Designing a minibinder for a SapC family protein

Our target is a SapC family protein from Alphaproteobacteria.

Its sequence, possibly one domain of the protein, is: MIYWKELYESPRRLTSKWGHHRIFAPESYELVRTLQLVPIVHPEALRLAAYFPIVWRVQDDGAVLCVLRSLVAGGLGHPVKPTHAAGGLPLALRGFPVIAAAPAGSGEEIWIDEVVADRPTDVGAPILMEDGRLSRGAVQRIQAVGKLRQAIDTTHRLTEALTRHRLLEPWPLDFELASGGRRIRFDDLMVVRPLTSPDSDLIEHLREFGIEAATFIAAHRISLFRISTLLQAARSAMATETASPQLEEAT

Our starting minibinder is: MDEDIDELIDLAQEIFLSTIEKIVSSGKIPEDASDDEVDKIYEKAKKLMKDVEEFVDLIKKLN

Structure prediction before any mutation:
């Protein structure tokens, strides 16, 4: 089945019939530019902590590990300096429009989100070369999805264990972007709670998962400083908009 | 012997995470830290993470 299927508009199985399908640069896709909360897997946490807060988002069937990429909906969605924007791209978006799915039967299924890029100057590249080989762009995206697939079950187990050990707590956000102006609120975020010493819940968690869990928690906790970066970017965007007011989405 | 190694690893991990928490809590700068200040904190924490991982690996090899 498709992981995080609610992100995608038109998922289709990738078959040889779709070799003519074109894939575009990541920035040519609205989803890649604009998605504020992007599901991730734990092995990419340290890399992404250089750019964004790492949090859990509460959903109907549990908490999902995510990065928070922007406090303001729309636009390019990347408040971080352009020179390292590629380093800040989560695996799900590095793979887009290729979609991660659980294997079905005896073979691996590759899924693609059949969406149109909204950058008219990007002509894209085909998924298959003329000689029937996968294009370089297709290979790179399939590799990104493969890394995501390899880690997603362990990321889920880590999240469930944090819940079981009572290490997650709500982390509500409520910011004023300008004096008397727009407010930003998130009510569905969770974080690892402040740690005490000694902390028997933490020790039990680390005994179950080892150093990988410790470094993951550390990356997550350090990433929370990135909220200041997102807030400064949002406030700068508001200051630039004073001469040309615009209705922004509240999501 | 394995109990001693496990206890040493627990201690190293707890000190590491307590140090990270002190950095995060003492900052209390979710709104007014500059990108450069946050970059410096991230780089120092990343270095510490790498050192702790290497330390734990070294301890395990002594088994």
């Amino acid at each position: 089945m498709i992981y995080w299927k609610e992100l995608y508009e038109s998922p289709r199985r990738l078959t040889s019939k779709w070799g003519h399908h074109r894939i575009f640069a990541p920035e040519s896709y609205e989803l890649v530019r604009t998605l504020q909360l992007v599901p991730i897997v734990h092995p990419e946490a340290l890399r992404l902590a250089a750019y964004f807060p790492i949090v859990w988002r509460v959903q109907d069937d549990g908490a999902v590990l995510c990065v928070l990429r922007s406090l303001v909906a729309g636009g390019l969605g990347h408040p971080v300096k352009p020179t390292h924007a590629a380093g800040g791209l989560p695996l799900a978006l590095r793979g887009f429009p290729v979609i991660a799915a659980a294997p079905a039967g005896s073979g691996e299924e590759i899924w693609i989100d059949e969406v149109v890029a909204d950058r008219p100057t990007d002509v894209g590249a085909p998924i298959l070369m003329e000689d029937g080989r996968l294009s370089r762009g297709a290979v790179q995206r399939i590799q990104a999805v493969g890394k995501l697939r390899q880690a997603i079950d362990t990321t889920h187990r880590l999240t469930e264990a944090l819940t079981r050990h009572r290490l997650l707590e709500p982390w509500p956000l409520d910011f004023e972007l300008a004096s008397g102006g727009r407010r930003i609120r998130f009510d569905d975020l969770m974080v690892v709670r402040p740690l005490t010493s000694p902390d028997s819940d933490l020790i039990e968690h680390l005994r179950e998962f080892g150093i990988e869990a410790a470094t993951f928690i550390a990356a997550h906790r350090i990433s929370l400083f990135r909220i200041s970066t997102l807030l400064q970017a949002a406030r700068s965007a508001m200051a630039t908009e004073t001469a040309s007011p615009q209705l922004e989405e509240a999501t | 012997m394995d109990e001693d190694i496990d206890e040493l690893i627990d201690l190293a991990q707890e000190i590491f995470l307590s140090t990270i928490e002190k950095i995060v809590s003492s900052g209390k700068i979710p709104e007014d830290a500059s990108d450069d200040e946050v970059d410096k904190i991230y780089e120092k924490a990343k270095k510490l993470m790498k050192d702790v991982e290497e330390f734990v690996d070294l301890i395990k090899k002594l088994n």

Every structure and binding outcome here comes from computation, and none has been measured.

We begin with D32E, whose predicted effect on binding is neutral. Binder D32 sits in the loop between the two helices and only grazes the target's S228 and Q232. The longer glutamate keeps the charge but finds no lasting partner, so little seems to be at stake. We keep the starting design.

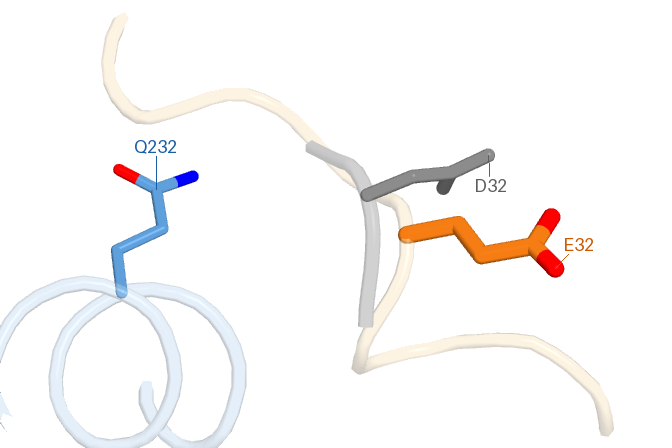
D32E near target Q232, with the old side chain gray, the new one orange and the target blue. The close-ups each come from a single predicted structure, whose polar contacts are dashed; the discussion ignores those that don't recur across predictions.

If we build in A33N, one step along the loop, the target is predicted to find a much tighter partner. Alanine and asparagine both make a backbone hydrogen bond to target Q232. Farther away, binder Q13 gains a hydrogen bond to the backbone of target I211. Asparagine may favor a better loop shape, though the contacts leave so large a gain unexplained. This mutant becomes the best design so far.

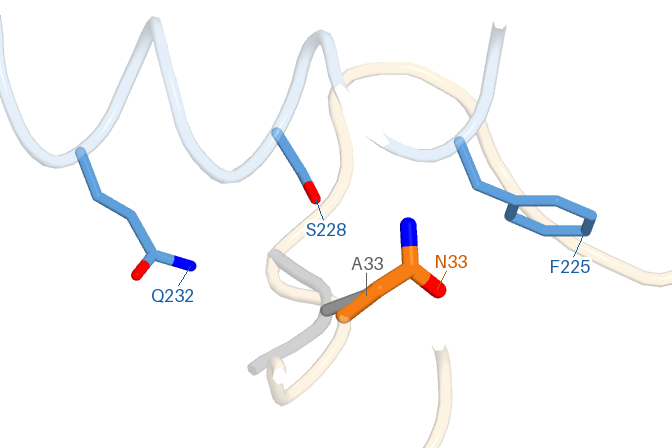
A33N with target F225, S228 and Q232.

Following Q13R+E21L+D35E+E53K, predicted binding is greatly reduced. In the first helix, R13 loses glutamine's hydrogen bond to target I211, and L21 trades a salt bridge with target R221 for nonpolar contacts. In the second, E35 drops the salt bridge to target R226, and K53 lets go of target I211 and T215. The whole binder shifts. Lost polar pairings are a plausible cause, but we cannot single out one edit, and we keep none.

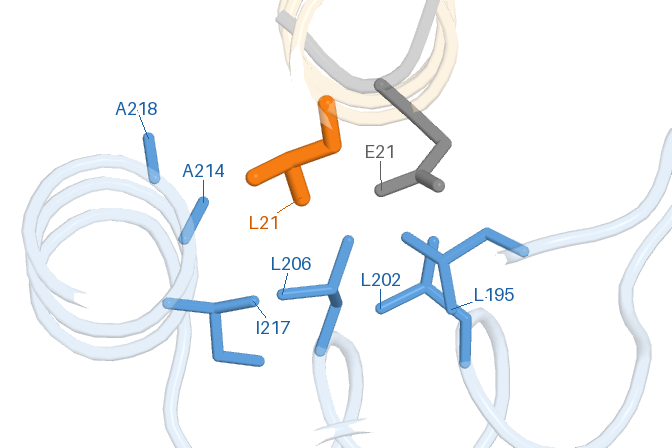
E21L near target L202, A214, I217 and A218, with the old binder laid onto the new pose.

For S18M+V24G+D35P+M49I, the predicted effect is favorable. In the first helix, binder S18 has no stable contact, whereas methionine lies along the target loop at T196, S197 and P198. G24 gives up most of valine's packing around target F225, and P35 gives up aspartate's bonds to target R226 and T229. In the second helix, I49 keeps most of methionine's contacts. The added surface at position 18 could outweigh the losses, though no edit is tested alone. All four go forward.

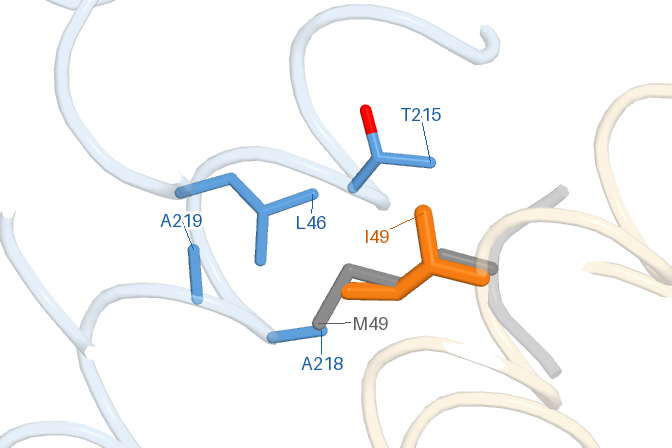
M49I among target L46, T215, A218 and A219.

Put D10W+E31M+V38Y+V56M into that design, and we expect a much looser partner for the target. Binder W10 rests against target L206 and R207 but cannot make aspartate's salt bridge to the arginine. In the loop, M31 moves from target L231 to F175 and I227. Y38, in the second helix, adds hydrogen bonds to the backbone of target A49 and I222, while M56 touches target I211 just as valine does. Perhaps the new contacts cannot repay the lost charge pair. We set this mutant aside.

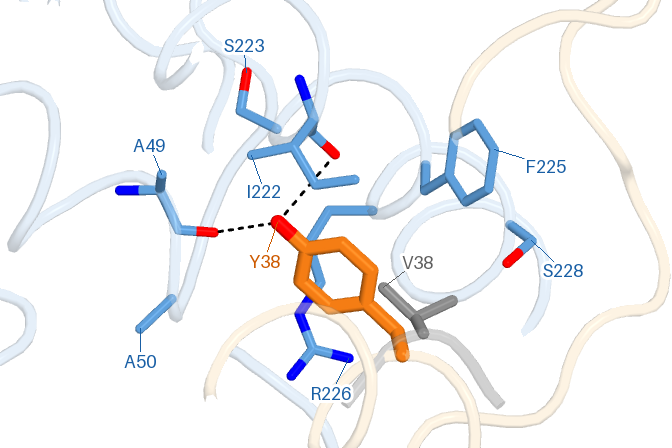
V38Y with target A49, I222, F225 and R226.

After D10F+E14M+Y42D+A45L, computed binding falls sharply. Binder F10 and M14 spread over target I203 and L206, giving up the salt bridge to R207 and a hydrogen bond to the backbone of D199. In the second helix, Y42 normally covers target L46, A49, A50 and I222; aspartate abandons that patch to pair with target R226. L45 reaches farther than alanine, and the pose moves. Losing the aromatic ring and the polar anchors may both contribute. None of these edits stays.

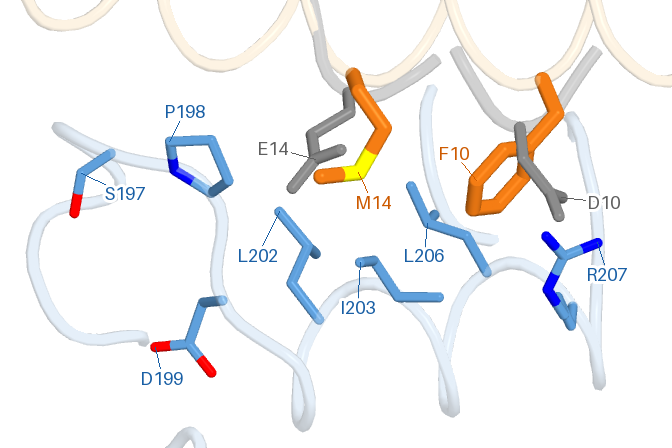
E14M and D10F near target P198, D199, I203, L206 and R207.

Now take E21L alone: its predicted effect is strongly unfavorable. Binder E21 lies against target P194 and L195 and forms a salt bridge with R221. Leucine still touches L195 and R221 and adds I217, but offers the arginine no countercharge. Since this is the only edit, we can reasonably infer that the charge pair is worth more here than nonpolar packing. Glutamate stays.

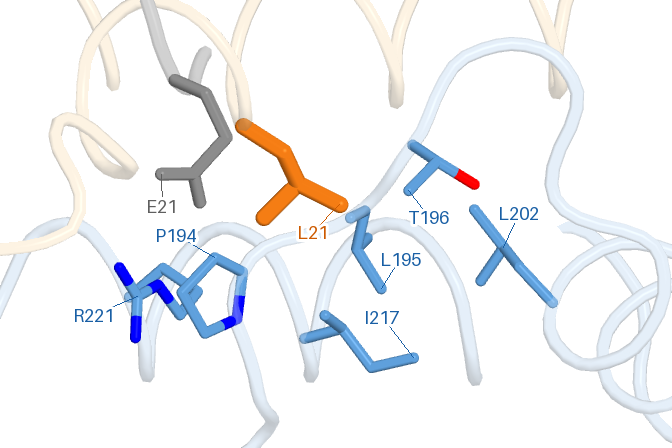
E21L with target P194, L195, I217 and R221.

With N33D engineered into the loop, the target should find a far looser partner, according to the prediction. In the best design so far, binder N33 makes backbone hydrogen bonds to target S228 and Q232; aspartate keeps only the first, and nearby binder I29 changes partners. The two side chains are almost the same shape, so I suspect the added charge, which may unsettle an already acidic stretch of the binder. We keep asparagine.

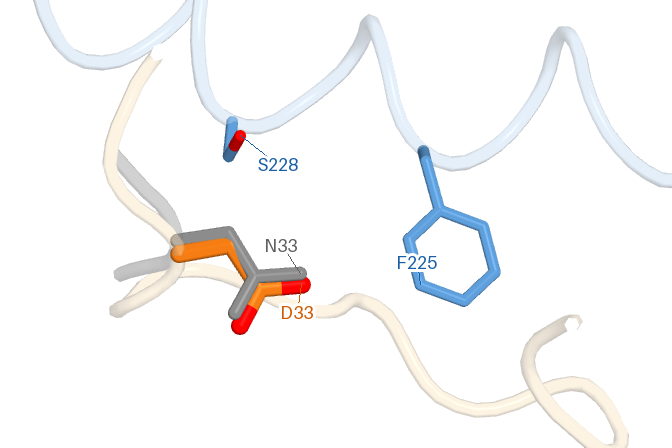
N33D beside target F225 and S228.

Following M18G+G24H+I29M+V38W, modelled binding is much weaker. Binder G18 loses methionine's hold on the target's T196 to P198, and glycine also tends to destabilize a helix. H24 gains contact with target R221, L224 and F225, while M29 leaves the target altogether. W38 keeps target F225 but loses valine's contact with R226. The bare position 18 is one suspect and the bulky tryptophan another, but we cannot separate them. The mutant is dropped.

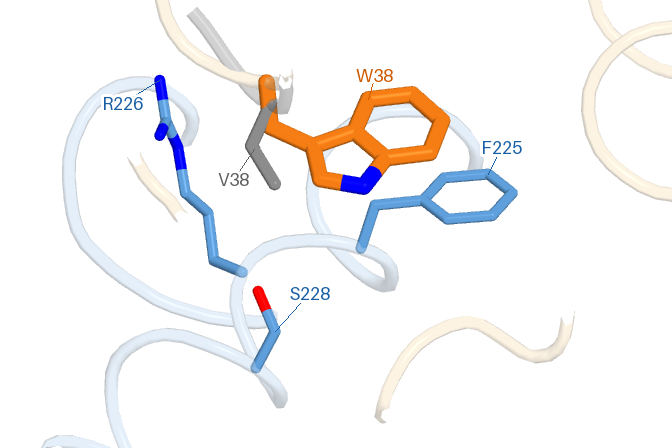
V38W near target F225, R226 and S228.

For I29S, the computed effect on binding is favorable. In the binder's loop, I29 leans against target L224 and F225, whereas serine makes no persistent contact, and no new contact appears elsewhere. So the contacts do not explain the gain. A small polar residue might simply let the loop settle more comfortably. We carry I29S into the best design so far.

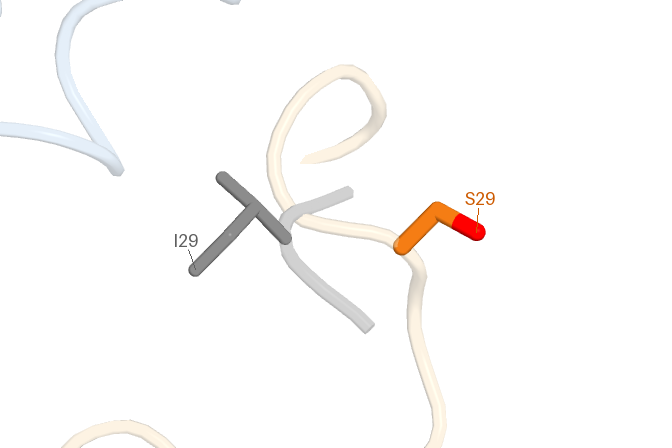
I29S, with the old binder laid onto the new pose and no target residue close enough to draw.

If I23H goes into the first helix, the target is expected to find a looser partner. Neither isoleucine nor histidine holds a steady contact with the target here, and binder N33 even picks up target F225. The interface gives us no clear reason, though isoleucine may be better at supporting the binder's own fold. I23 stays.

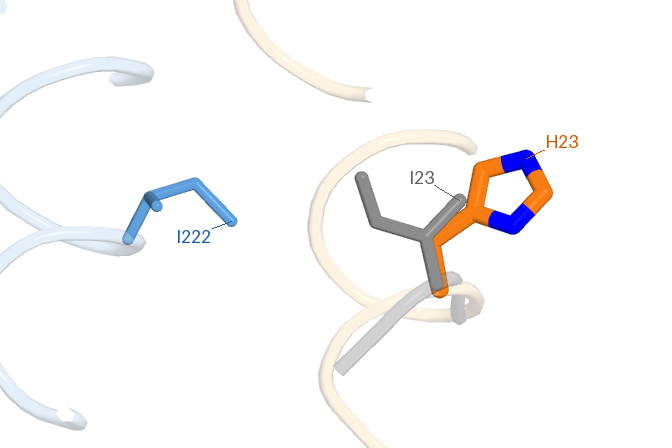
I23H near target I222.

After D32Q, predicted binding is essentially unaltered. The binder's aspartate and glutamine both just brush target S228, and nearby binder P35 gains a touch on target Q232. Together with D32E, this suggests that the position is too peripheral for modest changes of length or charge to matter. We leave it as it is.

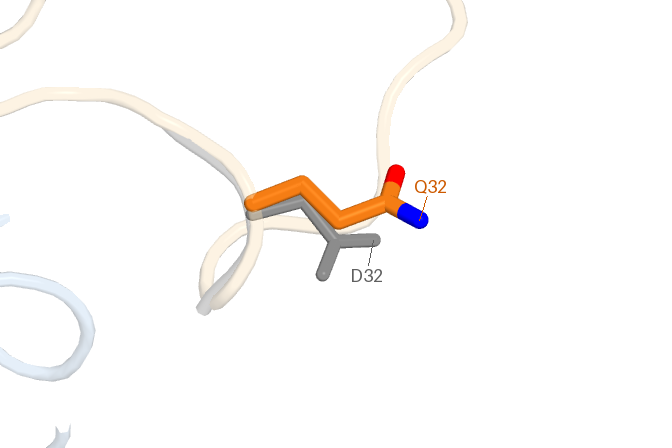
D32Q, with no target residue close enough to draw.

The modelled effect of Q13Y is neutral. In the first helix, binder Q13 lies against target L206, I211 and A214 and hydrogen-bonds to the backbone of I211. Tyrosine does all of that and also reaches target G210, but binder V52 and V56 lose touch with I211. The ring seems to redistribute the packing with no net gain, so we stay with glutamine.

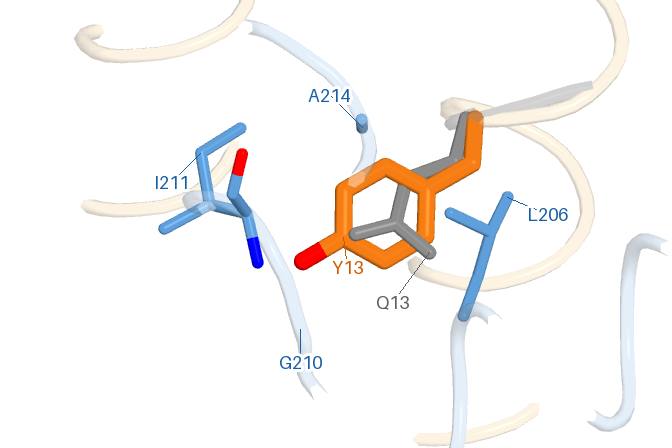
Q13Y among target L206, G210, I211 and A214.

Build in G27L, and the prediction gives the target an essentially unchanged partner. Binder G27, in the loop, has no regular contact, whereas leucine reaches target F225. Around it, binder P30 gains a backbone hydrogen bond to target S228 as binder N33 loses its own, and binder E31 swaps target F175 for a salt bridge with R235. These exchanges appear to cancel, and we keep glycine.

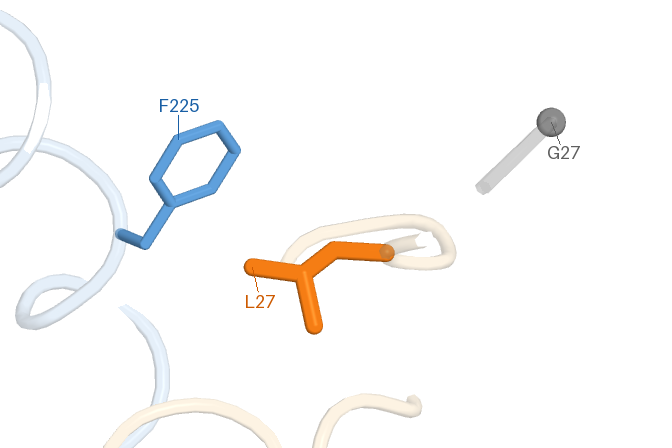
G27L beside target F225, with the old binder laid onto the new pose.

Following P30V, computed binding stays about where it is. Proline in the binder's loop rests on target F225; valine keeps that contact and extends to I227. Apparently either compact nonpolar side chain serves, and the extra contact buys nothing we can detect. P30 remains.

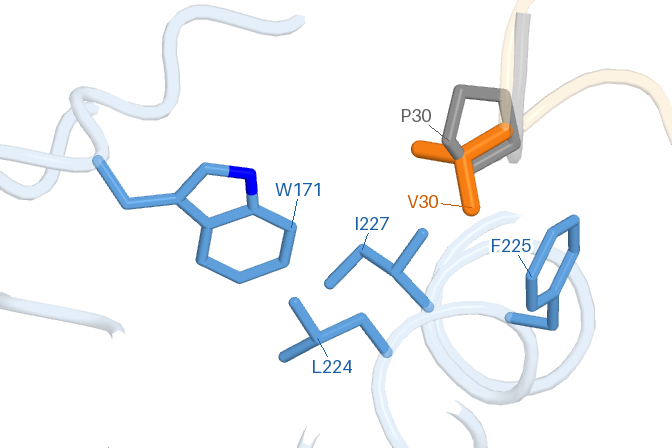
P30V with target W171, L224, F225 and I227.

For L17F+M18S+I20W+A45V, the predicted effect is severely unfavorable. Before the edits, binder L17 nestles among target L195, L202, A214, I217 and A218, with M18 along the neighboring target loop. Binder I20 meets target A218 and I222, and A45 also meets I222. The mutant cannot be placed reliably on the target, so we have no new contacts to read. Enlarging three closely fitted side chains may overcrowd the interface, and serine probably forfeits methionine's reach. We keep none of them.

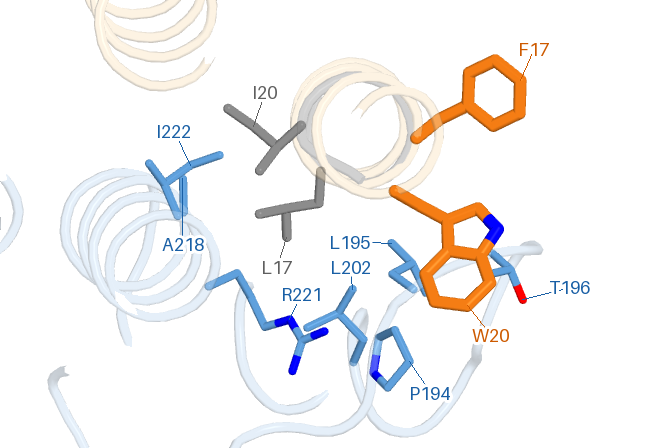
L17F and I20W laid onto the earlier design's pose, near target L195, L202, A218 and I222.

If V56M is introduced alone, we expect the target to find much the same partner. Late in the binder's second helix, valine and methionine both touch target I211, so the extra length seems to add little. This also suggests that V56M was not the main problem in the earlier mutant containing it. We retain valine.

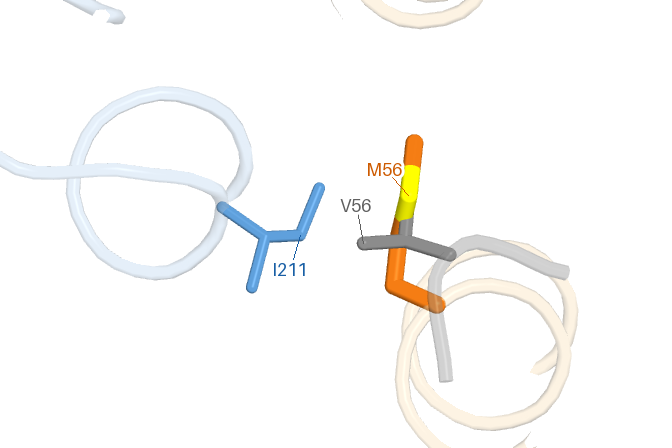
V56M against target I211.

After E53Q, predicted binding is again practically unaltered. Binder E53, in the second helix, rests against target T215, while glutamine only skims T215 and I211. There is no salt bridge to lose here, which may be why removing the charge costs so little. This edit is not carried forward.

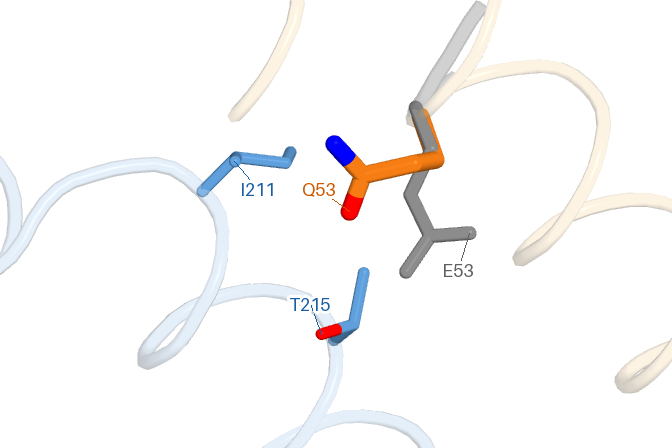
E53Q near target I211 and T215.

Our best design overall therefore carries S18M+V24G+I29S+A33N+D35P+M49I. It is predicted to bind far better than the start, and its interface is modelled with confidence.

Its sequence is: MDEDIDELIDLAQEIFLMTIEKIGSSGKSPEDNSPDEVDKIYEKAKKLIKDVEEFVDLIKKLN

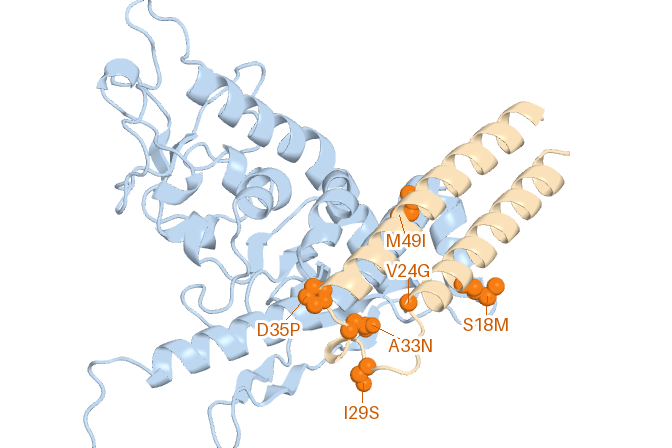
The final complex, with the target pale blue, the binder pale orange and the side chains that differ from the start as orange spheres.

So what does this target want? The predictions favor two helices presenting a closely fitted nonpolar face to the target's surface from I211 to F225. Binder F16, L17 and I20 supply it from the first helix, and V38, I41, A45 and I49 from the second, with V52 and V56 at the edge. Binder Y42 lays an aromatic ring over the patch around target L46, and a long nonpolar side chain at position 18 covers the target loop from L195 to P198.

Around that face, the predictions favor acidic residues opposite the target's arginines: binder E21 with R221, D10 with R207, and D39 with R226. Only the first is tested by a single edit, and the last is never varied. Binder Q13 and E14 add hydrogen bonds to the target's backbone. In the binder's loop, the preference is for neutral asparagine at 33 and small, polar serine at 29, while positions 27, 30 and 32 tolerate the substitutions we have seen.

The predictions argue against trading salt bridges for nonpolar contact, placing aspartate at 33 or histidine at 23, and enlarging several central side chains at once. Against this target, touching more of the surface does not by itself improve predicted binding.